User: The target is succinate dehydrogenase assembly factor 1, mitochondrial, from Cutaneotrichosporon.

Target sequence: MARTGLQKEVIELYRQGVRNAMSKAPDQRQAFLIHLRYNFHHPPLTSRDFTAVEFQIRKFRRTLEMLSQPSTQRIGLSQDMRDWWANEVERAHARATITEMKKAKAASS

Starting binder: NEFVESLMRIFENPDDFEAIFDKAGFSKEEQKKFLSALISQGEEFLEELEEMFEDDDDDSMTEDEKNFINEEKATIDRLREIRDSL

Here is the predicted structure of the unmutated complex.
């Protein structure tokens, strides 16, 4: 399915954000990636609510511009971002556990 | 919060996992659990990256983006090797 102009803009910003994180020292890469993904998902920038998406794209772009300044080589993660990422790790773990339980059940039947 | 920092450091540098997990006092079973979670999260991140970087109209993945995805895959593979060795 073809992407809308807003979706293409969101994708371009996400790619720029990843490129920015790649330019940082290895010990800072995860912090920048978590920051990027948090802002991408809060609220989701791929939503079909175009008015909300346009507002969040402007906010996201300004944040990325600040983080891309050459003087910005390190960031701190807010508690909300840390909590979000910890929850994502726990959810990924829970899903993997469920998948393993399904495999074990199928094998023993 | 130190737990989150530990997970971030391990994903950044998988070869440091022993120093980080031993300092934190995690058992081998706990270490396997956390490595499995990091692997699963890494795999979900890879899916997101591939969705965002691929299947665009005329915007194919750049060489830098391909290299990044391959680095993330290598990190995940290293985490698997470490977990399997515990």
């Amino acid at each position: 399915m073809a992407r809308t102009g807003l979706q293409k803009e969101v994708i371009e910003l996400y790619r720029q954000g990843v490129r920015n994180a790649m330019s940082k020292a290895p010990d800072q890469r995860q912090a920048f990636l978590i920051h990027l993904r948090y802002n991408f998902h809060h609220p989701p920038l791929t939503s079909r609510d175009f008015t909300a998406v346009e507002f969040q794209i402007r906010k996201f772009r300004r944040t990325l511009e600040m983080l891309s300044q050459p003087s910005t080589q390190r960031i701190g993660l807010s508690q909300d971002m840390r909590d979000w990422w910890a929850n994502e790790v726990e959810r990924a773990h829970a899903r993997a556990t469920i998948t393993e339980m399904k495999k074990a059940k199928a094998a023993s039947s | 919060n130190e737990f989150v920092e530990s997970l971030m450091r391990i994903f950044e540098n998988p070869d440091d996992f022993e120093a980080i997990f031993d300092k934190a006092g995690f058992s081998k079973e706990e270490q396997k659990k956390f490595l499995s979670a990091l692997i699963s999260q890494g795999e979900e991140f890879l899916e997101e990256l591939e969705e965002m970087f691929e299947d665009d109209d005329d915007d194919s993945m750049t060489e830098d983006e391909k290299n990044f995805i391959n680095e993330e895959k290598a990190t995940i593979d290293r985490l698997r090797e470490i977990r399997d060795s515990l």

All structures and outcomes here are computed predictions, not measurements.

The first trial makes Leu7Ile and Phe53Leu in the binder. Leu7 rests against target Trp85, and Phe53 against target Arg15 and Val18. Does this help or hurt?

Model: It hurts predicted binding. Ile7 still meets Trp85, but Leu53 reaches only Arg15, and binder Val4 loses Trp85. Reduced hydrophobic coverage is a plausible cause.

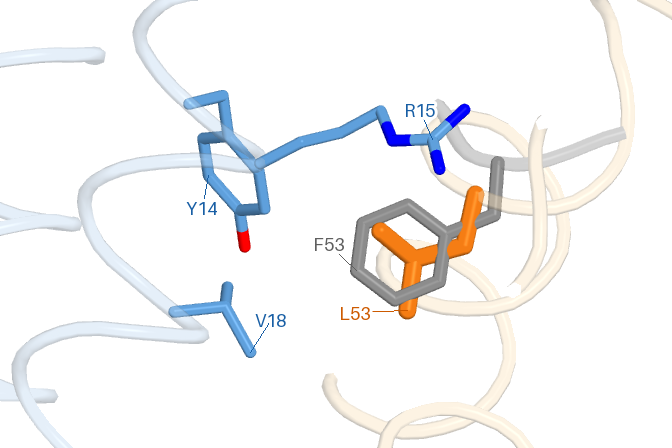
Phe53Leu beside target Tyr14, Arg15 and Val18, with the old side chain gray, the new one orange and target residues blue. Here and below, any dashes link polar atoms that lie close in one sampled model; only those that persist from model to model count as bonds in the text.

User: What verdict would you give Glu5Met, Glu54Pro and Glu71Asp? Glu5 and Glu71 form salt bridges with target Arg82 and Arg29, while Glu54 has a backbone hydrogen bond with target Arg3.

Model: Strongly unfavourable; predicted binding falls, and no reliable pose emerges. Methionine removes a charge, aspartate shortens another's reach, and proline constrains the backbone. Any could contribute.

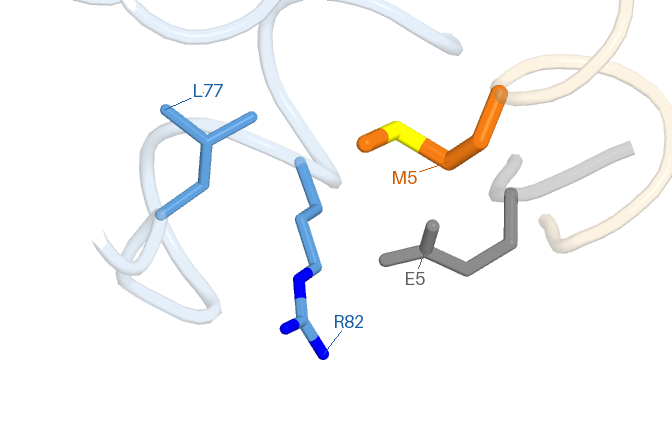
Glu5Met near target Leu77 and Arg82.

User: Would you expect Ser36Asp with Glu48Asp to loosen the binder's hold? Ser36 grazes target His93. Glu48 hydrogen-bonds to target Tyr14 and His41 and pairs with Arg37.

Model: Yes, the predicted hold loosens greatly, leaving the placement uncertain. Aspartate keeps the charge at 48 but may be too short to span those partners.

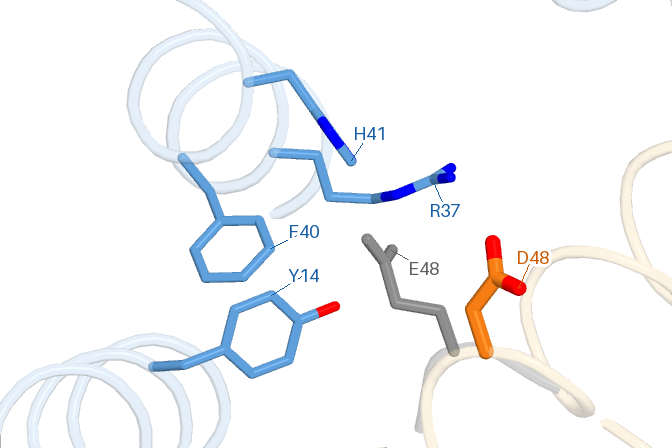
Glu48Asp laid onto the earlier pose, near target Tyr14, Arg37, Phe40 and His41.

User: Do Glu48Val, Glu54Gly and Ser60Gln help or hurt? Besides Glu48's polar network, this involves the backbone hydrogen bonds of Glu54 with target Arg3 and Ser60 with target Arg15.

Model: They hurt badly in the prediction, which gives no dependable complex. Valine cannot supply Glu48's polar bonds, and glycine may make the loop too flexible.

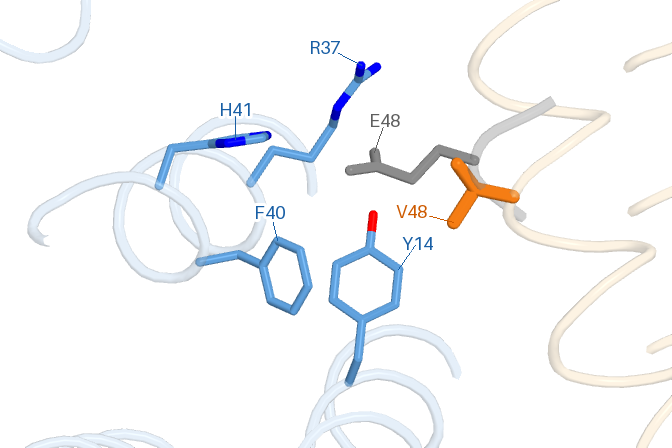
Glu48Val beside target Tyr14, Arg37, Phe40 and His41.

User: What is your verdict on Ser40Asp, Glu51Ile and Phe53Val? Ser40 touches target Ala92, Glu51 has a backbone hydrogen bond with target Arg3, and Phe53 covers Arg15 and Val18.

Model: Very unfavourable for predicted binding, with no trustworthy pose. Valine probably covers too little at 53, and both isoleucine and valine suit a helix less well than the originals.

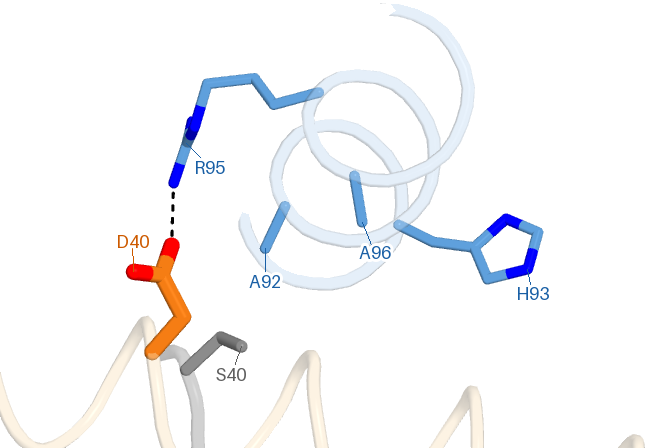
Ser40Asp near target Ala92, His93, Arg95 and Ala96.

User: Would Val4Ala, Glu5Lys and Glu48Asn loosen the hold? Val4 contacts target Trp85, while Glu5 and Glu48 pair with target Arg82 and Arg37.

Model: Yes, the modelled hold is far weaker and the pose unresolved. Lysine could repel Arg82, asparagine cannot form a salt bridge, and alanine offers Trp85 less surface.

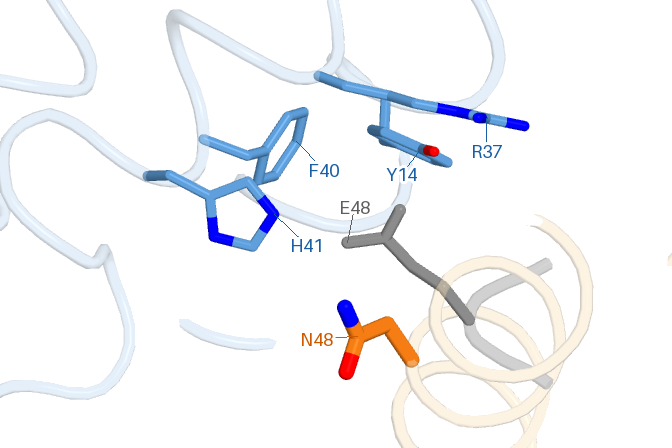
Glu48Asn beside target Tyr14, Arg37, Phe40 and His41.

User: Do Leu7Asn, Leu49Ala and Glu54Asp help or hurt? Leu7 lies against target Trp85, Leu49 brushes target Tyr14 and Val18, and Glu54 has its backbone bond with Arg3.

Model: They hurt predicted binding severely, and no convincing arrangement appears. Removing both leucines may weaken hydrophobic packing against the target or within the binder.

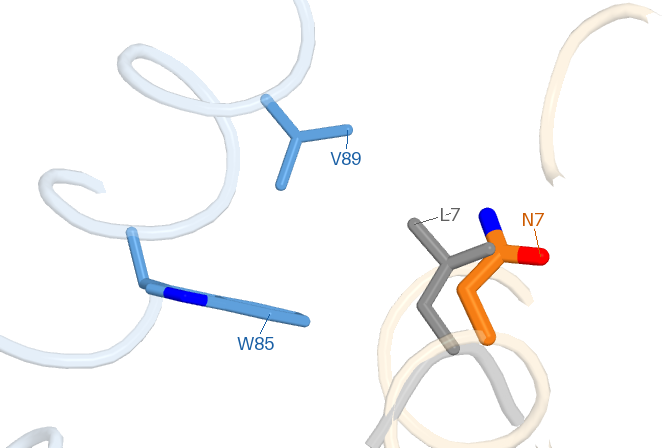
Leu7Asn laid onto the earlier pose, near target Trp85 and Val89.

User: How would you judge Glu5Gln, Phe45Trp and Glu51Asp? Glu5 pairs with target Arg82, Phe45 sits against target Leu33 and Arg37, and Glu51 has its backbone bond with Arg3.

Model: Unfavourable; predicted binding goes down. Trp45 and Asp51 preserve those contacts, but Gln5 finds no steady partner and binder Glu48 loses Tyr14. The missing charge may matter, or the larger ring may disturb Glu48.

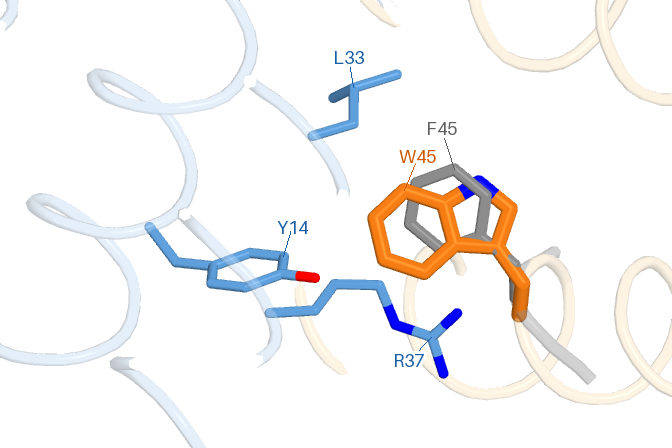
Phe45Trp beside target Tyr14, Leu33 and Arg37.

User: Would Leu38Trp, Glu54Thr and Glu72Arg loosen the hold? Leu38 touches target Trp85, Glu54 has its backbone bond with Arg3, and Glu72 skims target Gln30.

Model: No, the predicted hold is about unchanged. Trp38 moves to target Val89, Thr54 keeps the backbone bond, and Arg72 grazes Gln30 and Leu33. Target Arg29 switches from binder Glu71 to Glu12, so gains and losses may cancel. These replacements are not kept.

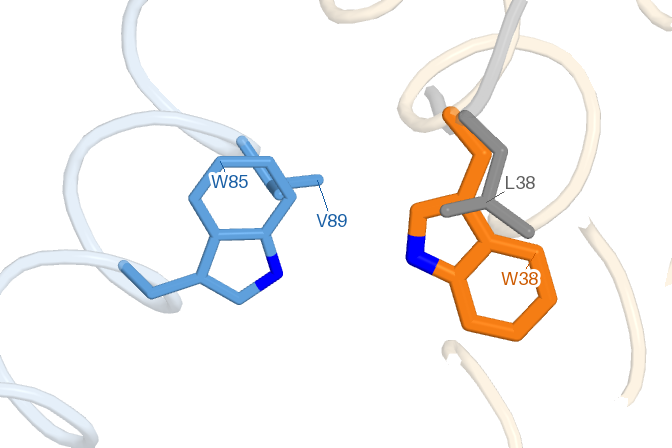
Leu38Trp near target Trp85 and Val89.

User: Does Phe11Ser with Ala37Tyr help or hurt? Phe11 leans on target Gln30, and Ala37 on target Val89 and His93.

Model: It hurts greatly in the model, which cannot place the binder reliably. Serine gives up nonpolar surface, while tyrosine may not fit where alanine meets the target helix.

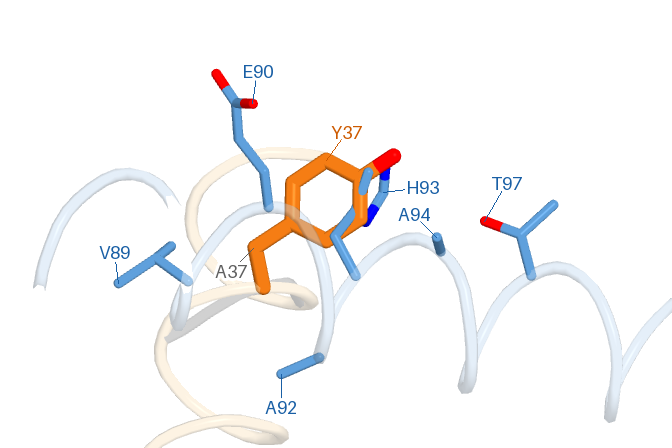
Ala37Tyr laid onto the earlier pose, near target Val89, Ala92 and His93.

User: What verdict would you give Gln41Tyr and Asp64Glu? Gln41 contacts target Val89, and Asp64 just reaches target Met22.

Model: Favourable; predicted binding goes up, and this becomes the working design. Tyr41 hydrogen-bonds to target Arg37 and Trp85 and lies against both, plus Glu88 and Val89. Glu64 still only grazes Met22. Tyrosine's broad ring and hydroxyl likely explain the gain, though it is not tested alone.

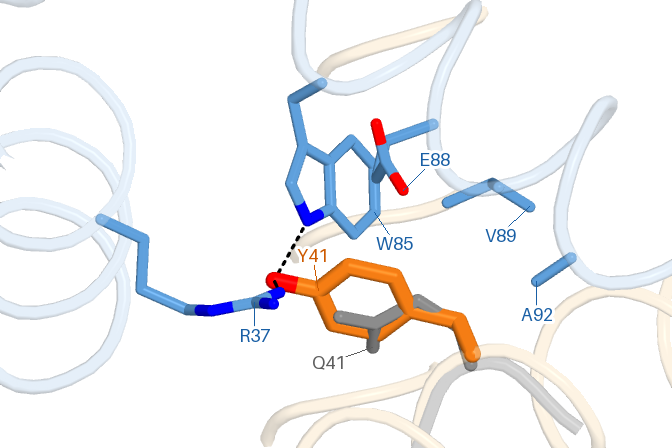
Gln41Tyr among target Arg37, Trp85, Glu88 and Val89.

User: Would Tyr41Asp, Met61Glu and Glu65Arg loosen the working design's hold? Tyr41 makes those new contacts, Met61 brushes target Arg15, and Glu65 pairs with target Arg15 and Arg19.

Model: Yes, drastically in the prediction, with no credible pose. Asp41 loses the ring and brings an acid near target Glu88, while Arg65 would face like charges. Either could be costly.

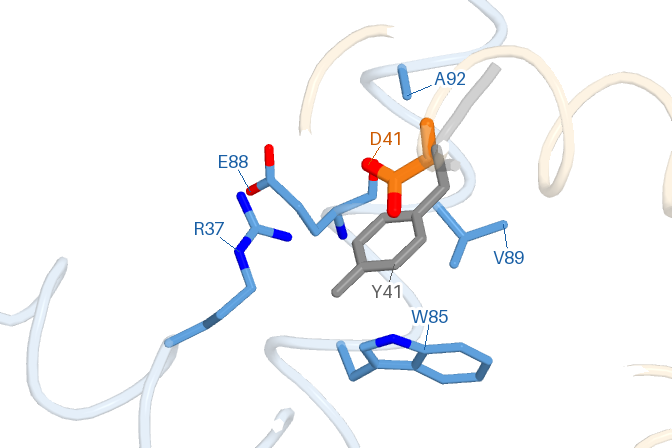
Tyr41Asp laid onto the earlier pose, among target Arg37, Trp85, Glu88 and Val89.

User: Does Met8Ile with Lys33Glu help or hurt? Met8 contacts target Ile34, Leu77 and Trp85, and Lys33 only skims target His93.

Model: It helps predicted binding, and both replacements join the working design. Ile8 keeps Ile34 and Trp85 but loses Leu77, while Glu33 hydrogen-bonds to His93. That bond may contribute, as may isoleucine's lower flexibility.

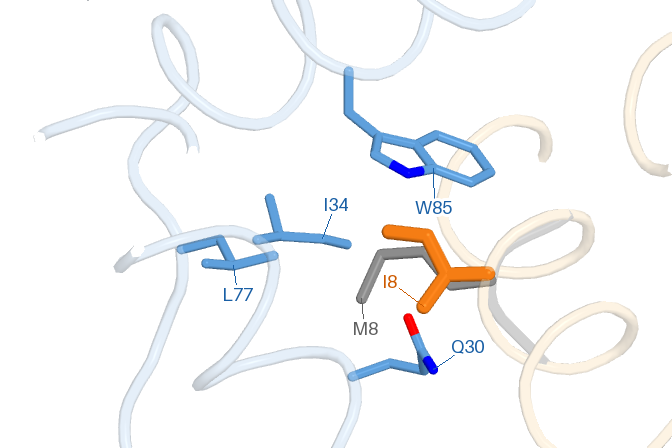
Met8Ile near target Gln30, Ile34, Leu77 and Trp85.

User: What is your verdict on Phe11Leu, Glu12Asn and Phe68Ile? Phe11 and Glu12 touch target Gln30, and Phe68 covers target Val18, Met22 and Leu33.

Model: Favourable; computed binding rises, and the working design takes all three. Leu11 retains Gln30. Asn12 settles against target Pro26, Asp27 and Gln30, hydrogen-bonding to the backbone of the latter two. Ile68 trades Leu33 for Arg19, and binder Leu49 and Asp57 gain target Val18 and Lys8. A neutral amide plausibly suits the Asp27 loop better than an acid, but its share is not isolated.

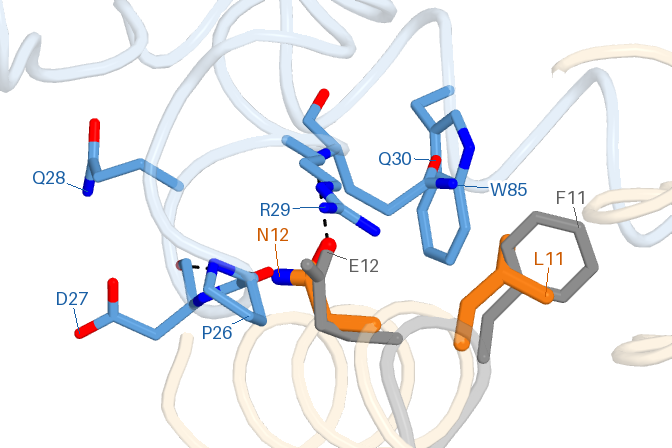
Glu12Asn and Phe11Leu beside target Pro26, Asp27 and Gln30.

User: Would Leu11Thr and Ser40Glu loosen the hold? Leu11 rests on target Gln30, and Ser40 on target Ala92.

Model: Yes, the predicted hold loosens. Yet Thr11 keeps Gln30, and Glu40 extends to target His93 and Ala96, so the contacts do not explain it. Threonine may be too small and polar, or the new acid may sit poorly near binder Glu44.

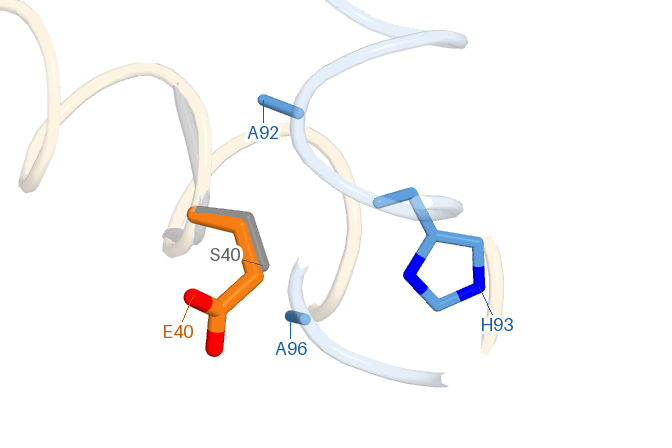
Ser40Glu beside target Ala92, His93 and Ala96.

User: Does Tyr41His with Phe45Trp help or hurt? Tyr41 bonds to target Arg37 and Trp85 and touches Glu88 and Val89. Phe45 lies against target Leu33 and Arg37.

Model: It hurts predicted binding. The binder's His41 keeps tyrosine's partners and Trp45 adds a hydrogen bond to target Tyr14, but binder Leu38 loses Trp85. Both trials with Trp45 fare worse, suggesting excess bulk, although neither isolates it.

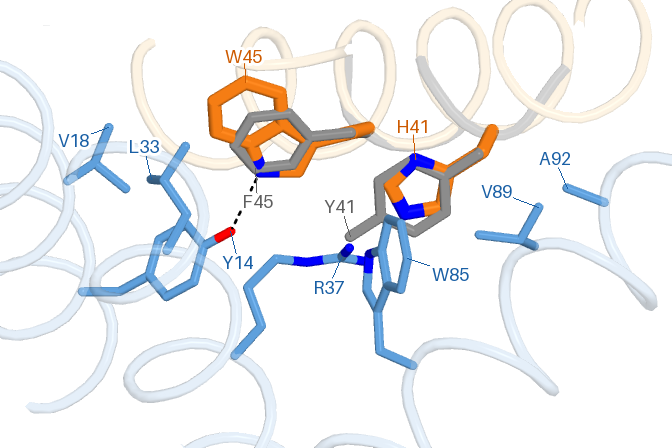
Tyr41His and Phe45Trp near target Tyr14, Leu33, Arg37, Trp85 and Val89.

User: How would you judge Glu5Asp, Ser40Ala and Glu72Gln? Glu5 pairs with target Arg82, Ser40 touches Ala92, and Glu72 has no steady partner.

Model: Neutral; predicted binding is essentially flat, and the working design stays. Asp5 keeps the salt bridge, Ala40 keeps Ala92, and Gln72 only brushes target Met22 and Gln30. Preserving charge at 5 and small size at 40 appears sufficient.

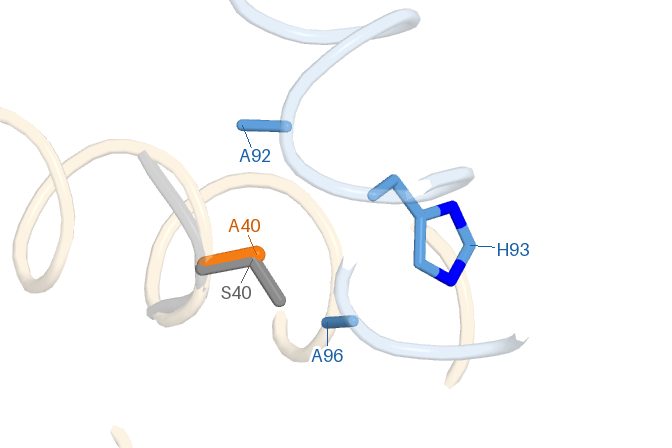
Ser40Ala beside target Ala92, His93 and Ala96.

User: Which design is best overall, and what does this target want?

Model: The best carries Met8Ile, Phe11Leu, Glu12Asn, Lys33Glu, Gln41Tyr, Asp64Glu and Phe68Ile. It is predicted to bind far better than the start, with a confidently modelled interface.

Final binder: NEFVESLIRILNNPDDFEAIFDKAGFSKEEQKEFLSALISYGEEFLEELEEMFEDDDDDSMTEEEKNIINEEKATIDRLREIRDSL

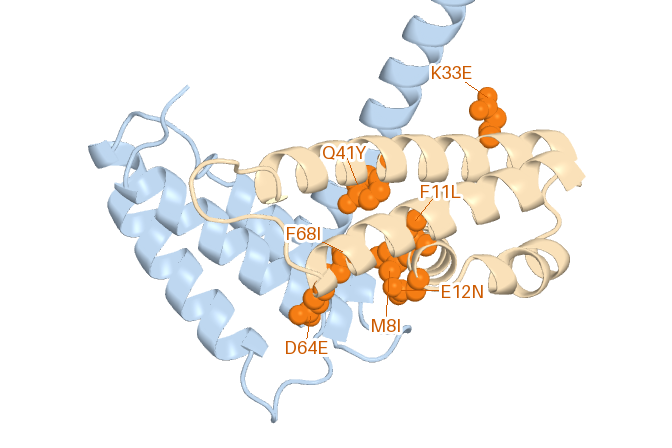
The final complex, with the target pale blue, the binder pale orange and side chains that differ from the start as orange spheres.

Because replacements come in groups, single-position preferences are inferences. The predictions favor hydrophobic cover for target Trp85 from binder Val4, Leu7, Ile8 and Leu38, with Tyr41 adding a ring and hydrogen bonds. Binder Phe45 covers target Leu33, while Leu49, Met52, Phe53 and Ile68 line the target helix from Ile11 to Met22.

They also favor acids facing the target's basic residues: Glu48 at Arg37, also reaching Tyr14 and His41, Glu65 at Arg15 and Arg19, and glutamate or aspartate at binder position 5 for Arg82. Leu11 and Asn12 suit the region around target Asp27 and Gln30, and Glu33 suits target His93. Binder positions 37 and 40 seem best kept small.

The predictions argue against shortening or neutralizing Glu48, removing the negative charge at 5 or reversing it at 65, and shrinking Phe53. They also discourage small polar residues at 7 and 11, acids at 40 and 41, and tryptophan at 45.